Researcher: The target is a hemerythrin domain-containing protein from Bacillaceae, possibly just one domain of it: MRDSLKYFWEKDGNQHFRDEEEILLPVYAKYQSSEQPEIAEMLLEHVTIRSYVQQIITSDENSVSLMNRLGQLLDSHIRKEERIIFPMIEDELPEKELQKLKPYLHVDEIPPQK

The starting binder is a nanobody, numbered sequentially along its chain rather than by an antibody scheme: QVQLQESGGGLVQPGGSLRLSCAASGLTSGLYIMSWYRQAPGKERELVATTALSGDVSQYADSVKGRFTISRDNAKNTVSLQMNSLKPEDTAVYYCNLAQYLRRGTENYWGQGTQVTVSS

In silico complex, binder last:
């Protein structure tokens, strides 16, 4: 279980967050203020998710409680992106920018919860 | 160059309060998240509280909710952590972190750490 989380995170999860932080949001900020609470919440959740992942990967102990909290947070985070964040970005950007960003306005498969 | 200056740590009795402060200098325009982390001896560094420098949004670790409050002064690029009802298990070195989100990558900056000790 821990090895599966590490593989997913290093392969896909961390890069998904970096794509949002370094490609998607900087383009969005050219057209809208970065002071939107939904964007701030998204980024705060990135910090929290990274912290949980690091604790699980580097801990000698298996923590069912921490794994469950991470799974719940990831699920709610992905739903927030799909239902709120991505629609908000799509509504505010010109079509030219949306064509460039389309690969990043999509949620990849969620890793299996334990 | 971004630099973080922490202050406010110390020795306090259980049930007491402390206020930590972290001032950031060298910031340019951009999207910033400031956080407090802590690390007790022999433990992994853990997130305690996080806030955006914009958007007035904050999040807390479950272990500190209701006792700790993060706040910011954007005119001075400063975040503070008000720690009330302190417990021995809050004893740790507390670190300020700033994440800056840029097209060239995310930059992370860390303070030097400030010791908080909760003991009878």
């Amino acid at each position: 279980m821990r090895d599966s989380l590490k593989y997913f995170w290093e392969k896909d999860g961390n890069q998904h967050f970096r794509d949002e932080e370094e490609i998607l949001l900087p383009v969005y900020a050219k057209y809208q203020s970065s002071e939107q609470p939904e964007i701030a919440e998204m980024l705060l959740e990135h910090v929290t998710i990274r912290s949980y992942v690091q604790q699980i990967i580097t801990s000698d102990e298996n923590s069912v409680s921490l794994m469950n909290r991470l799974g719940q947070l990831l699920d709610s985070h992905i739903r927030k992106e799909e239902r709120i964040i991505f629609p908000m970005i799509e509504d505010e950007l010109p079509e030219k920018e949306l064509q460039k960003l389309k690969p990043y306005l999509h949620v990849d498969e969620i890793p299996p919860q334990k | 160059q971004v630099q973080l200056q922490e202050s406010g740590g110390g020795l306090v009795q259980p049930g007491g309060s402390l206020r930590l402060s972290c001032a950031a200098s060298g910031l340019t325009s951009g999207l910033y998240i400031m956080s407090w982390y802590r690390q007790a001896p022999g433990k992994e560094r853990e997130l305690v509280a996080t806030t955006a420098l914009s958007g007035d949004v904050s999040q807390y670790a479950d272990s500190v909710k209701g006792r700790f409050t993060i706040s910011r002064d954007n005119a001075k690029n400063t975040v503070s952590l008000q720690m009330n009802s302190l417990k021995p298990e809050d004893t740790a070195v507390y670190y300020c972190n700033l994440a800056q989100y840029l097209r060239r990558g995310t930059e992370n900056y860390w303070g030097q750490g400030t010791q908080v000790t909760v003991s009878s």

Where does it sit?

Modeller: On a mostly helical surface, around target Leu43 and Leu44. Binder Leu31, Ile33 and Tyr101 pack against Leu43, while Ile33, Thr50, Val57 and Gln59 meet Leu44. Acidic target residues, including Glu21, Glu35 and Glu41, border this hydrophobic patch. Binder Gln59 also hydrogen-bonds to target Thr48, and binder Asp62 forms a salt bridge with target Arg69. All structures and binding changes here are computed, with no measurement to confirm them.

Researcher: Call the best design so far the template. What does I33L/S54D do to the starting one?

Modeller: It is predicted to weaken binding. Ile33 in CDR1 originally lies against both target leucines, and Ser54 in CDR2 against target Glu35. The variant has no reliable pose, so its contacts are unknown. Leucine branches differently from isoleucine, and aspartate could repel Glu35, but the two effects cannot be separated here.

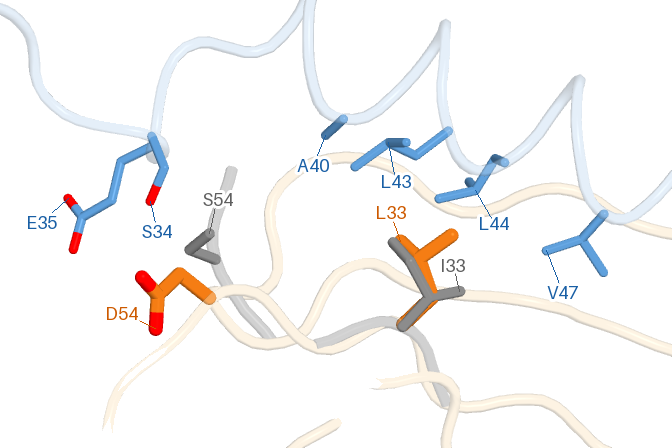
I33L/S54D laid onto the template's pose near target Glu35, Leu43 and Leu44, with old side chains gray, new ones orange and target residues blue. Dashes in these pictures mark polar contacts in a single prediction; the discussion ignores those that don't recur across predictions.

Researcher: What about S54L/G55E, both in CDR2?

Modeller: The modelled interaction gets weaker. In the template, Ser54 rests on target Glu35, while Gly55 only grazes Glu35 and Pro37. Neither replacement can be placed with confidence. A glutamate may be unwelcome beside Glu35, though the bulkier leucine could also be responsible.

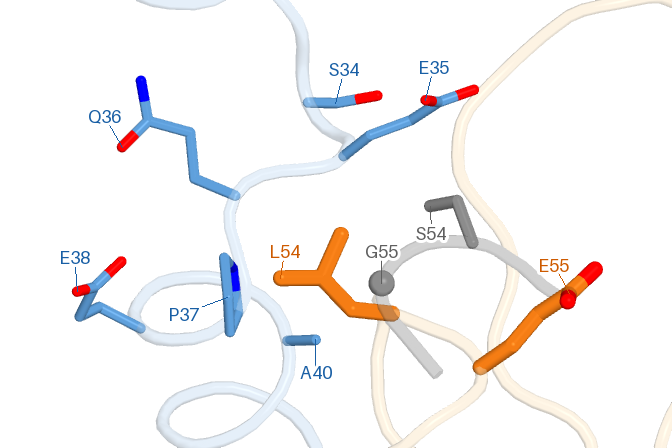
S54L/G55E laid onto the template's pose beside target Glu35, Gln36 and Pro37.

Researcher: And V57I?

Modeller: This substitution is expected to reduce affinity. Val57 in CDR2 packs against target Glu41 and Leu44, and the isoleucine variant has no dependable pose. Isoleucine is just as hydrophobic but one carbon larger, which suggests there is little spare room.

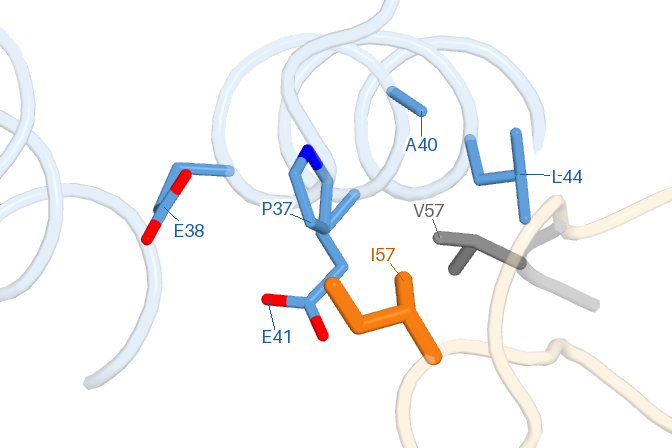
V57I overlaid on the template's pose near target Ala40, Glu41 and Leu44.

Researcher: How does S54E fare?

Modeller: It is predicted to impair binding, so the starting design remains the template. A small, neutral side chain touching target Glu35 becomes an acidic one. Repulsion between the carboxylates is a reasonable inference, although the variant's placement is too uncertain to show it.

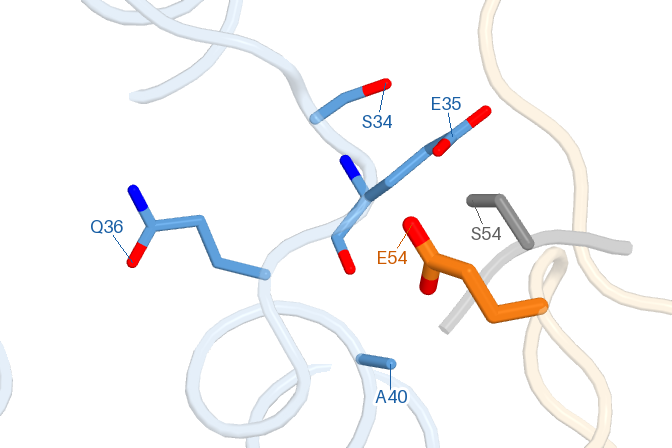
S54E laid onto the template's pose beside target Ser34, Glu35 and Gln36.

Researcher: What happens with G55V?

Modeller: It is predicted to strengthen binding greatly, and this variant becomes the template. Where glycine hardly reaches target Glu35 and Pro37, Val55 packs against Glu35, Gln36, Pro37 and Ala40. A compact, branched side chain seems to fill space where the target's loop meets a helix. The proline ring and alanine methyl group there are natural partners for a nonpolar residue.

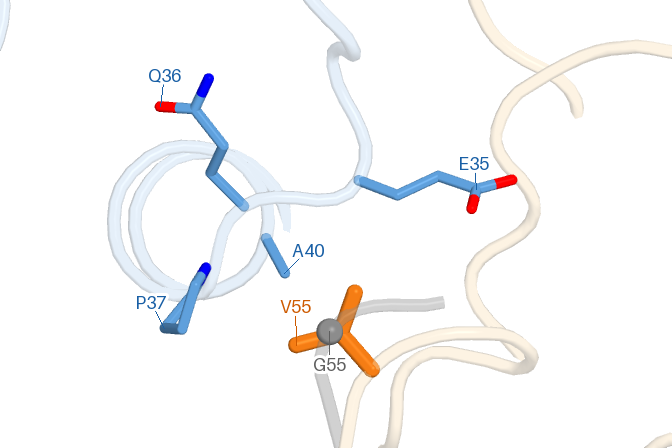
G55V with target Glu35, Gln36, Pro37 and Ala40.

Researcher: And V55Y at that same position?

Modeller: The modelled interaction gets much weaker, so Val55 stays. Tyrosine gives up valine's contacts with target Glu35, Gln36, Pro37 and Ala40 and lies against Leu43 instead. The ring is probably too large for the space valine occupies, making the binder sit differently.

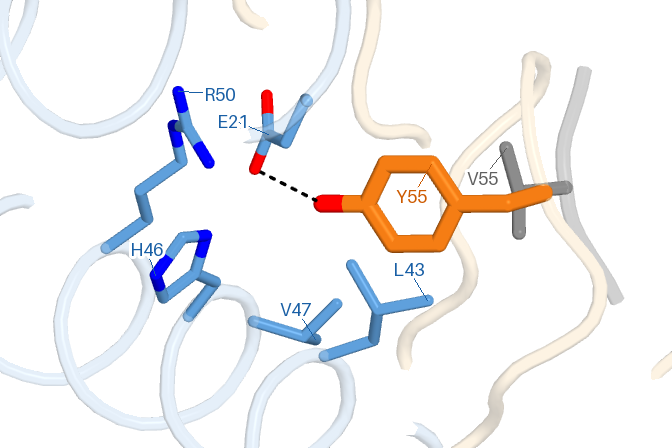
V55Y, with the template laid onto the variant's pose, near target Leu43, His46 and Val47.

Researcher: What does V57R do?

Modeller: It is expected to reduce affinity sharply. In this template, Val57 nestles among target Pro37, Ala40, Glu41 and Leu44. Arginine might in principle pair with Glu41, but no trustworthy pose emerges. Together with V57I, this suggests that a close fit matters more here than a possible charge pair.

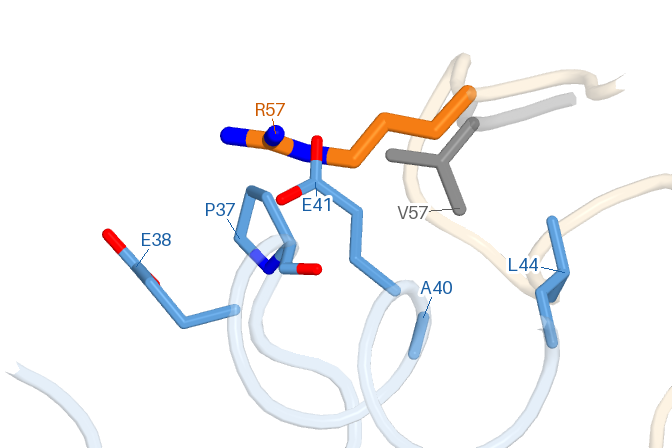
V57R overlaid on the template's pose near target Pro37, Ala40, Glu41 and Leu44.

Researcher: And its CDR2 neighbour, with S58L?

Modeller: Binding is predicted to weaken greatly. Ser58 only brushes target Leu44, and the leucine variant cannot be positioned reliably. So slight a contact does not explain the loss. Perhaps the larger side chain disturbs the stretch that holds binder Val57 and Gln59 against the target.

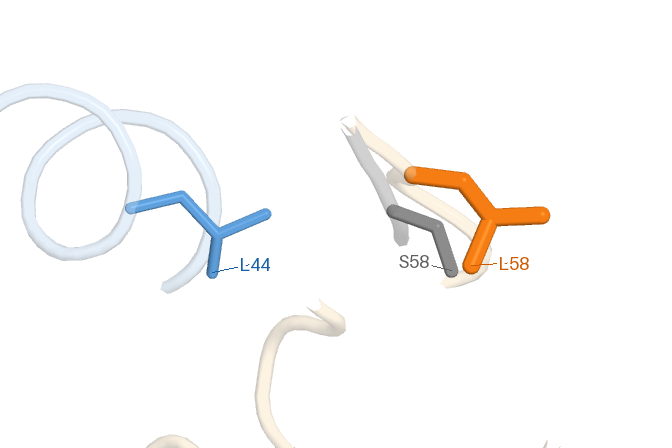
S58L laid onto the template's pose near target Leu44.

Researcher: What comes of T51W/S54Y?

Modeller: The pair is predicted to impair binding severely. Both CDR2 residues are marginal contacts in the template, Thr51 with target Leu44 and Ser54 now with Glu35, and the variant's pose is unresolved. Two large aromatic rings could crowd or reshape the loop, but neither can be singled out.

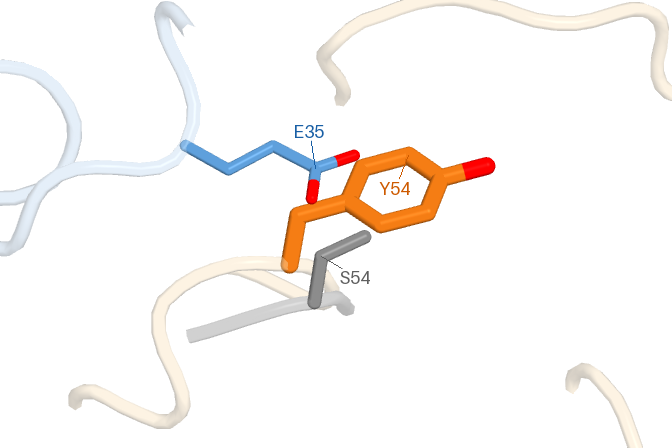
S54Y from T51W/S54Y, laid onto the template's pose beside target Glu35.

Researcher: How about S54R/S58A?

Modeller: This variant is expected to enhance affinity, and both substitutions join Val55 in the template. Arg54 packs against target Glu35, which serine scarcely reaches, while Ala58 skims target Leu44 much as serine does. A long, positively charged side chain plausibly suits this acidic edge, although no salt bridge is modelled. This variant alone cannot divide the credit between the two.

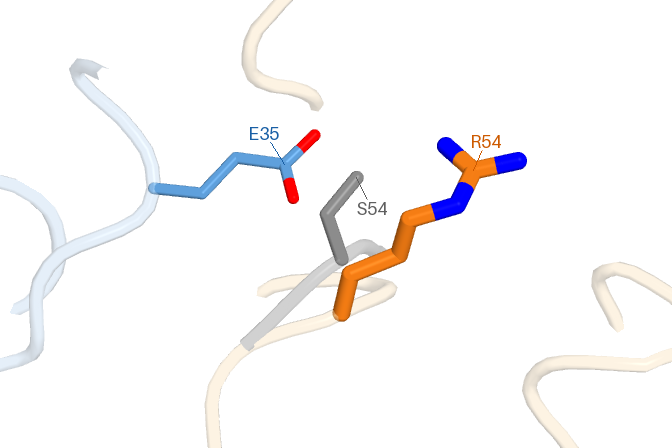
S54R from S54R/S58A, beside target Glu35.

Researcher: What is the effect of L31F/Y101D?

Modeller: The modelled interaction becomes far weaker. In the template, Leu31 in CDR1 touches target Ser34, Glu35 and Leu43, and Tyr101 in CDR3 lies against Glu21 and Leu43. The new contacts cannot be assigned. Aspartate removes a ring from the hydrophobic patch and could repel Glu21, while phenylalanine may not fit leucine's place. Either or both could matter.

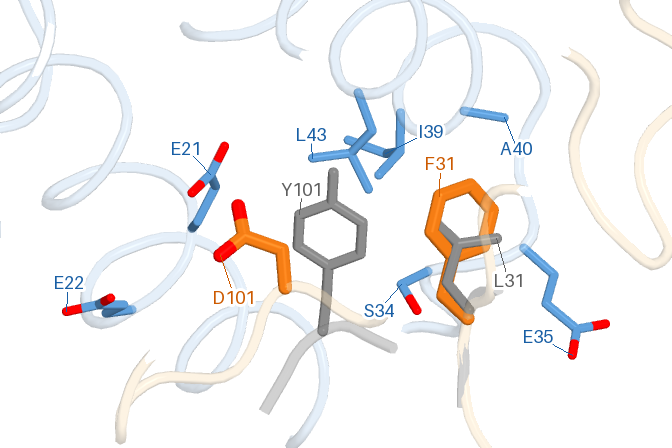
L31F/Y101D overlaid on the template's pose near target Glu21, Glu35 and Leu43.

Researcher: And I33L by itself?

Modeller: It is predicted to weaken binding markedly. Ile33 spans target Leu43 and Leu44, whereas the leucine variant finds no convincing pose. The two side chains are isomers of similar hydrophobicity, so shape is the likely issue: isoleucine branches closer to the backbone. This substitution may therefore have contributed to the I33L/S54D result, though that was on a different template.

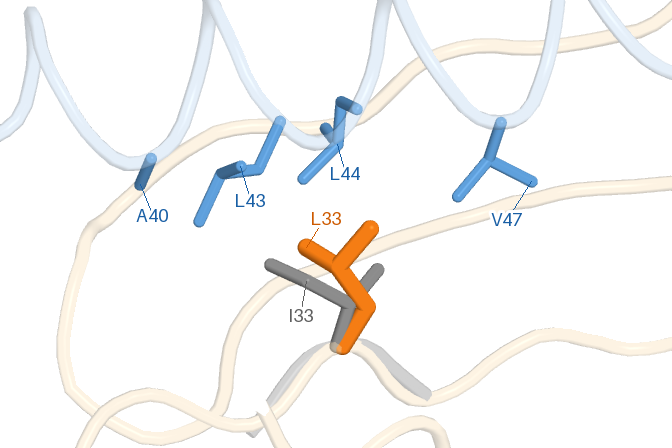
I33L laid onto the template's pose near target Leu43, Leu44 and Val47.

Researcher: What does Y101W give?

Modeller: A large drop in expected affinity. Tyr101 contacts target Glu21 and Leu43, and with tryptophan the binder's placement becomes uncertain. An aromatic ring alone appears insufficient. Tyrosine's smaller size or its hydroxyl may be important, but the contacts do not say which.

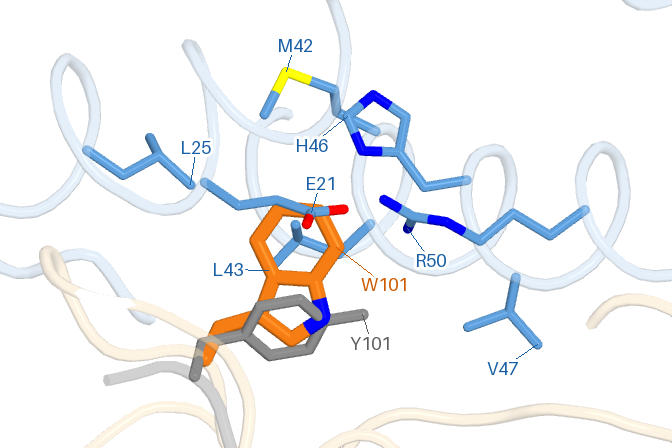
Y101W overlaid on the template's pose near target Glu21, Leu43 and His46.

Researcher: And T106I, also in CDR3?

Modeller: It is predicted to improve binding, so Ile106 enters the template. Thr106 makes only glancing contact with target Glu21 and Glu22, whereas isoleucine packs against Glu21. Elsewhere, binder Gln59 gains a contact with target Glu45. Glutamate has a hydrocarbon stem beneath its charged tip, which may offer a surface for the larger nonpolar side chain. A small settling of the whole interface could also contribute.

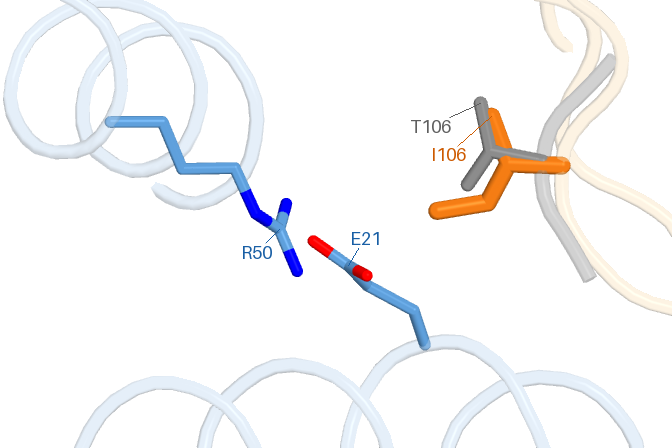
T106I with target Glu21 and Arg50.

Researcher: How does T51D turn out?

Modeller: It is predicted to impair binding greatly. Thr51 hardly touches target Leu44, and the aspartate variant lacks a reliable pose, so the contacts offer little explanation. Threonine may support the shape of CDR2 in a place that tolerates charge poorly.

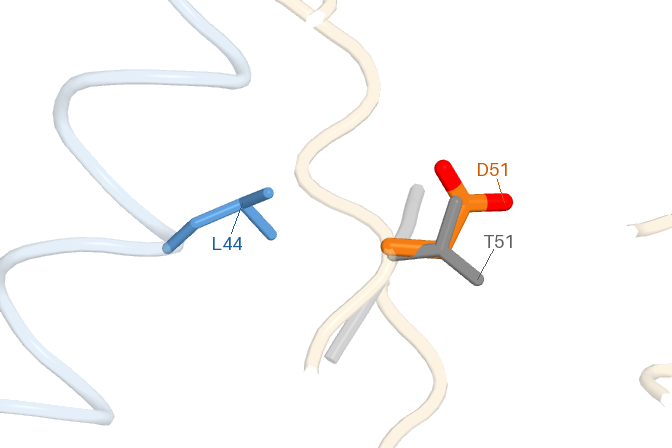
T51D laid onto the template's pose near target Leu44.

Researcher: What about Y32I in CDR1?

Modeller: Predicted binding is essentially unchanged, and the template keeps Tyr32. Neither tyrosine nor isoleucine makes a consistent contact with the target, although the residues on both sides do. Binder Leu31 picks up a contact with target Glu35, with no evident benefit.

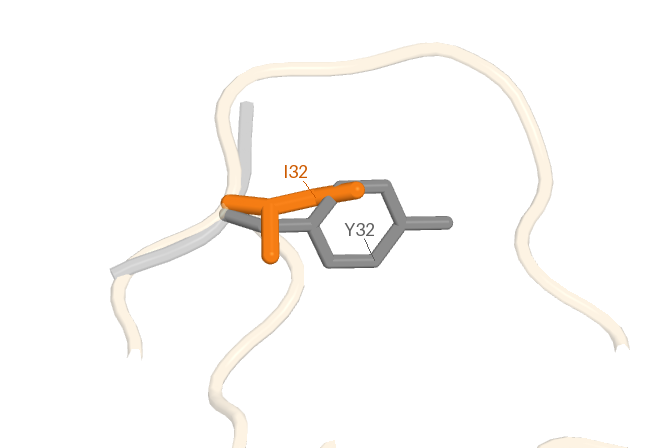
Y32I, with no target residue close enough to be drawn.

Researcher: What happens with the reversion R54S?

Modeller: The modelled interaction gets much weaker, so Arg54 is retained. Serine still packs against target Glu35, and binder Val55 gains target Gln36, but binder Val57 loses target Pro37 and binder Gln59 loses target Glu45. Because Ala58 is unchanged, this variant isolates arginine's contribution in the present template. Its charge or reach may help seat CDR2, since merely touching Glu35 does not seem to be enough.

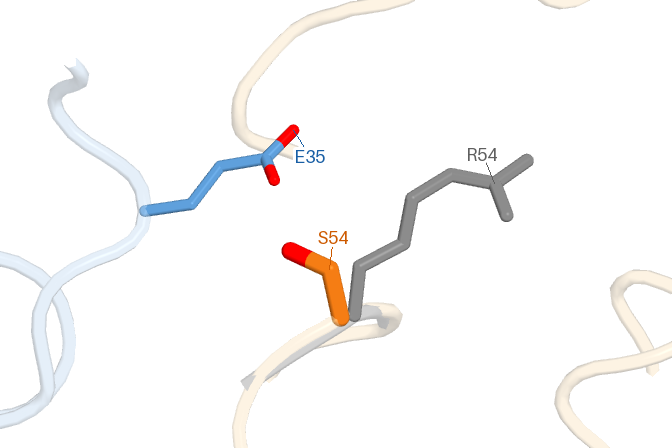
R54S beside target Glu35.

Researcher: And R54S/A58T?

Modeller: This pair is expected to reduce affinity substantially, and the template stands. Arginine's packing against target Glu35 dwindles to a faint touch with serine, while Thr58, like alanine, only grazes target Leu44. Losing arginine could account for the result, given R54S alone, so threonine's own effect is unclear.

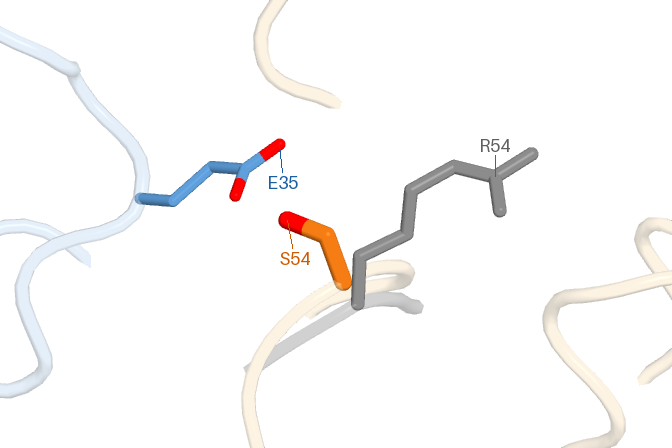
R54S from R54S/A58T, beside target Glu35.

Researcher: Which design comes out best overall?

Modeller: The one carrying S54R/G55V/S58A/T106I. It is predicted to bind far more strongly than the starting nanobody, and its interface is modelled with confidence. Its sequence is: QVQLQESGGGLVQPGGSLRLSCAASGLTSGLYIMSWYRQAPGKERELVATTALRVDVAQYADSVKGRFTISRDNAKNTVSLQMNSLKPEDTAVYYCNLAQYLRRGIENYWGQGTQVTVSS

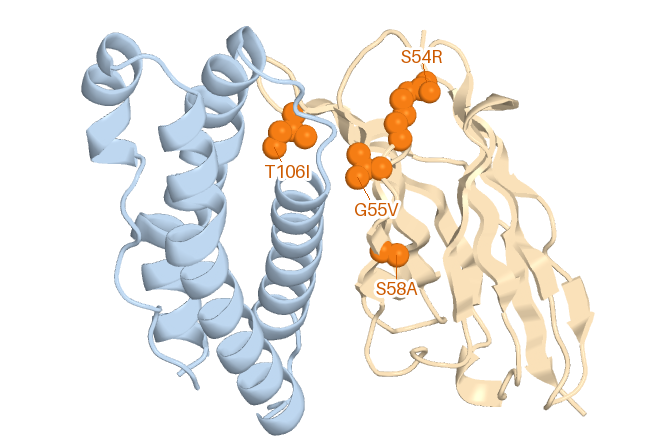
The whole final complex, with the target pale blue, the binder pale orange and the side chains that differ from the start as orange spheres.

Researcher: What does this target want from a binder, then?

Modeller: The predictions favor a closely fitted cover over target Leu43 and Leu44, supplied by binder Leu31, Ile33, Thr50, Val57, Gln59 and Tyr101. Shape appears critical: isoleucine at 33, valine at 57 and tyrosine at 101 each do better than a close chemical relative.

Around that core, they favor a compact nonpolar residue at binder position 55 against target Pro37 and Ala40, arginine at 54 beside target Glu35, and isoleucine at 106 against target Glu21. All three turn a marginal contact into packing. Alanine at 58 is carried along, but its own value is never isolated.

The final model also has hydrogen bonds from binder Gln59 to target Thr48, binder Glu44 to target Thr58 and the backbone of binder Leu47 to target Ser51, plus the salt bridge from binder Asp62 to target Arg69. No variant tests how much these contribute.

The predictions argue against acidic residues in CDR2, most clearly at binder positions 51 and 54, and against extra bulk such as tyrosine at 55, isoleucine or arginine at 57, leucine at 58 and tryptophan at 101. Overall, they favor preserving the fitted core and filling the loose edges with side chains matched to the local space and charge.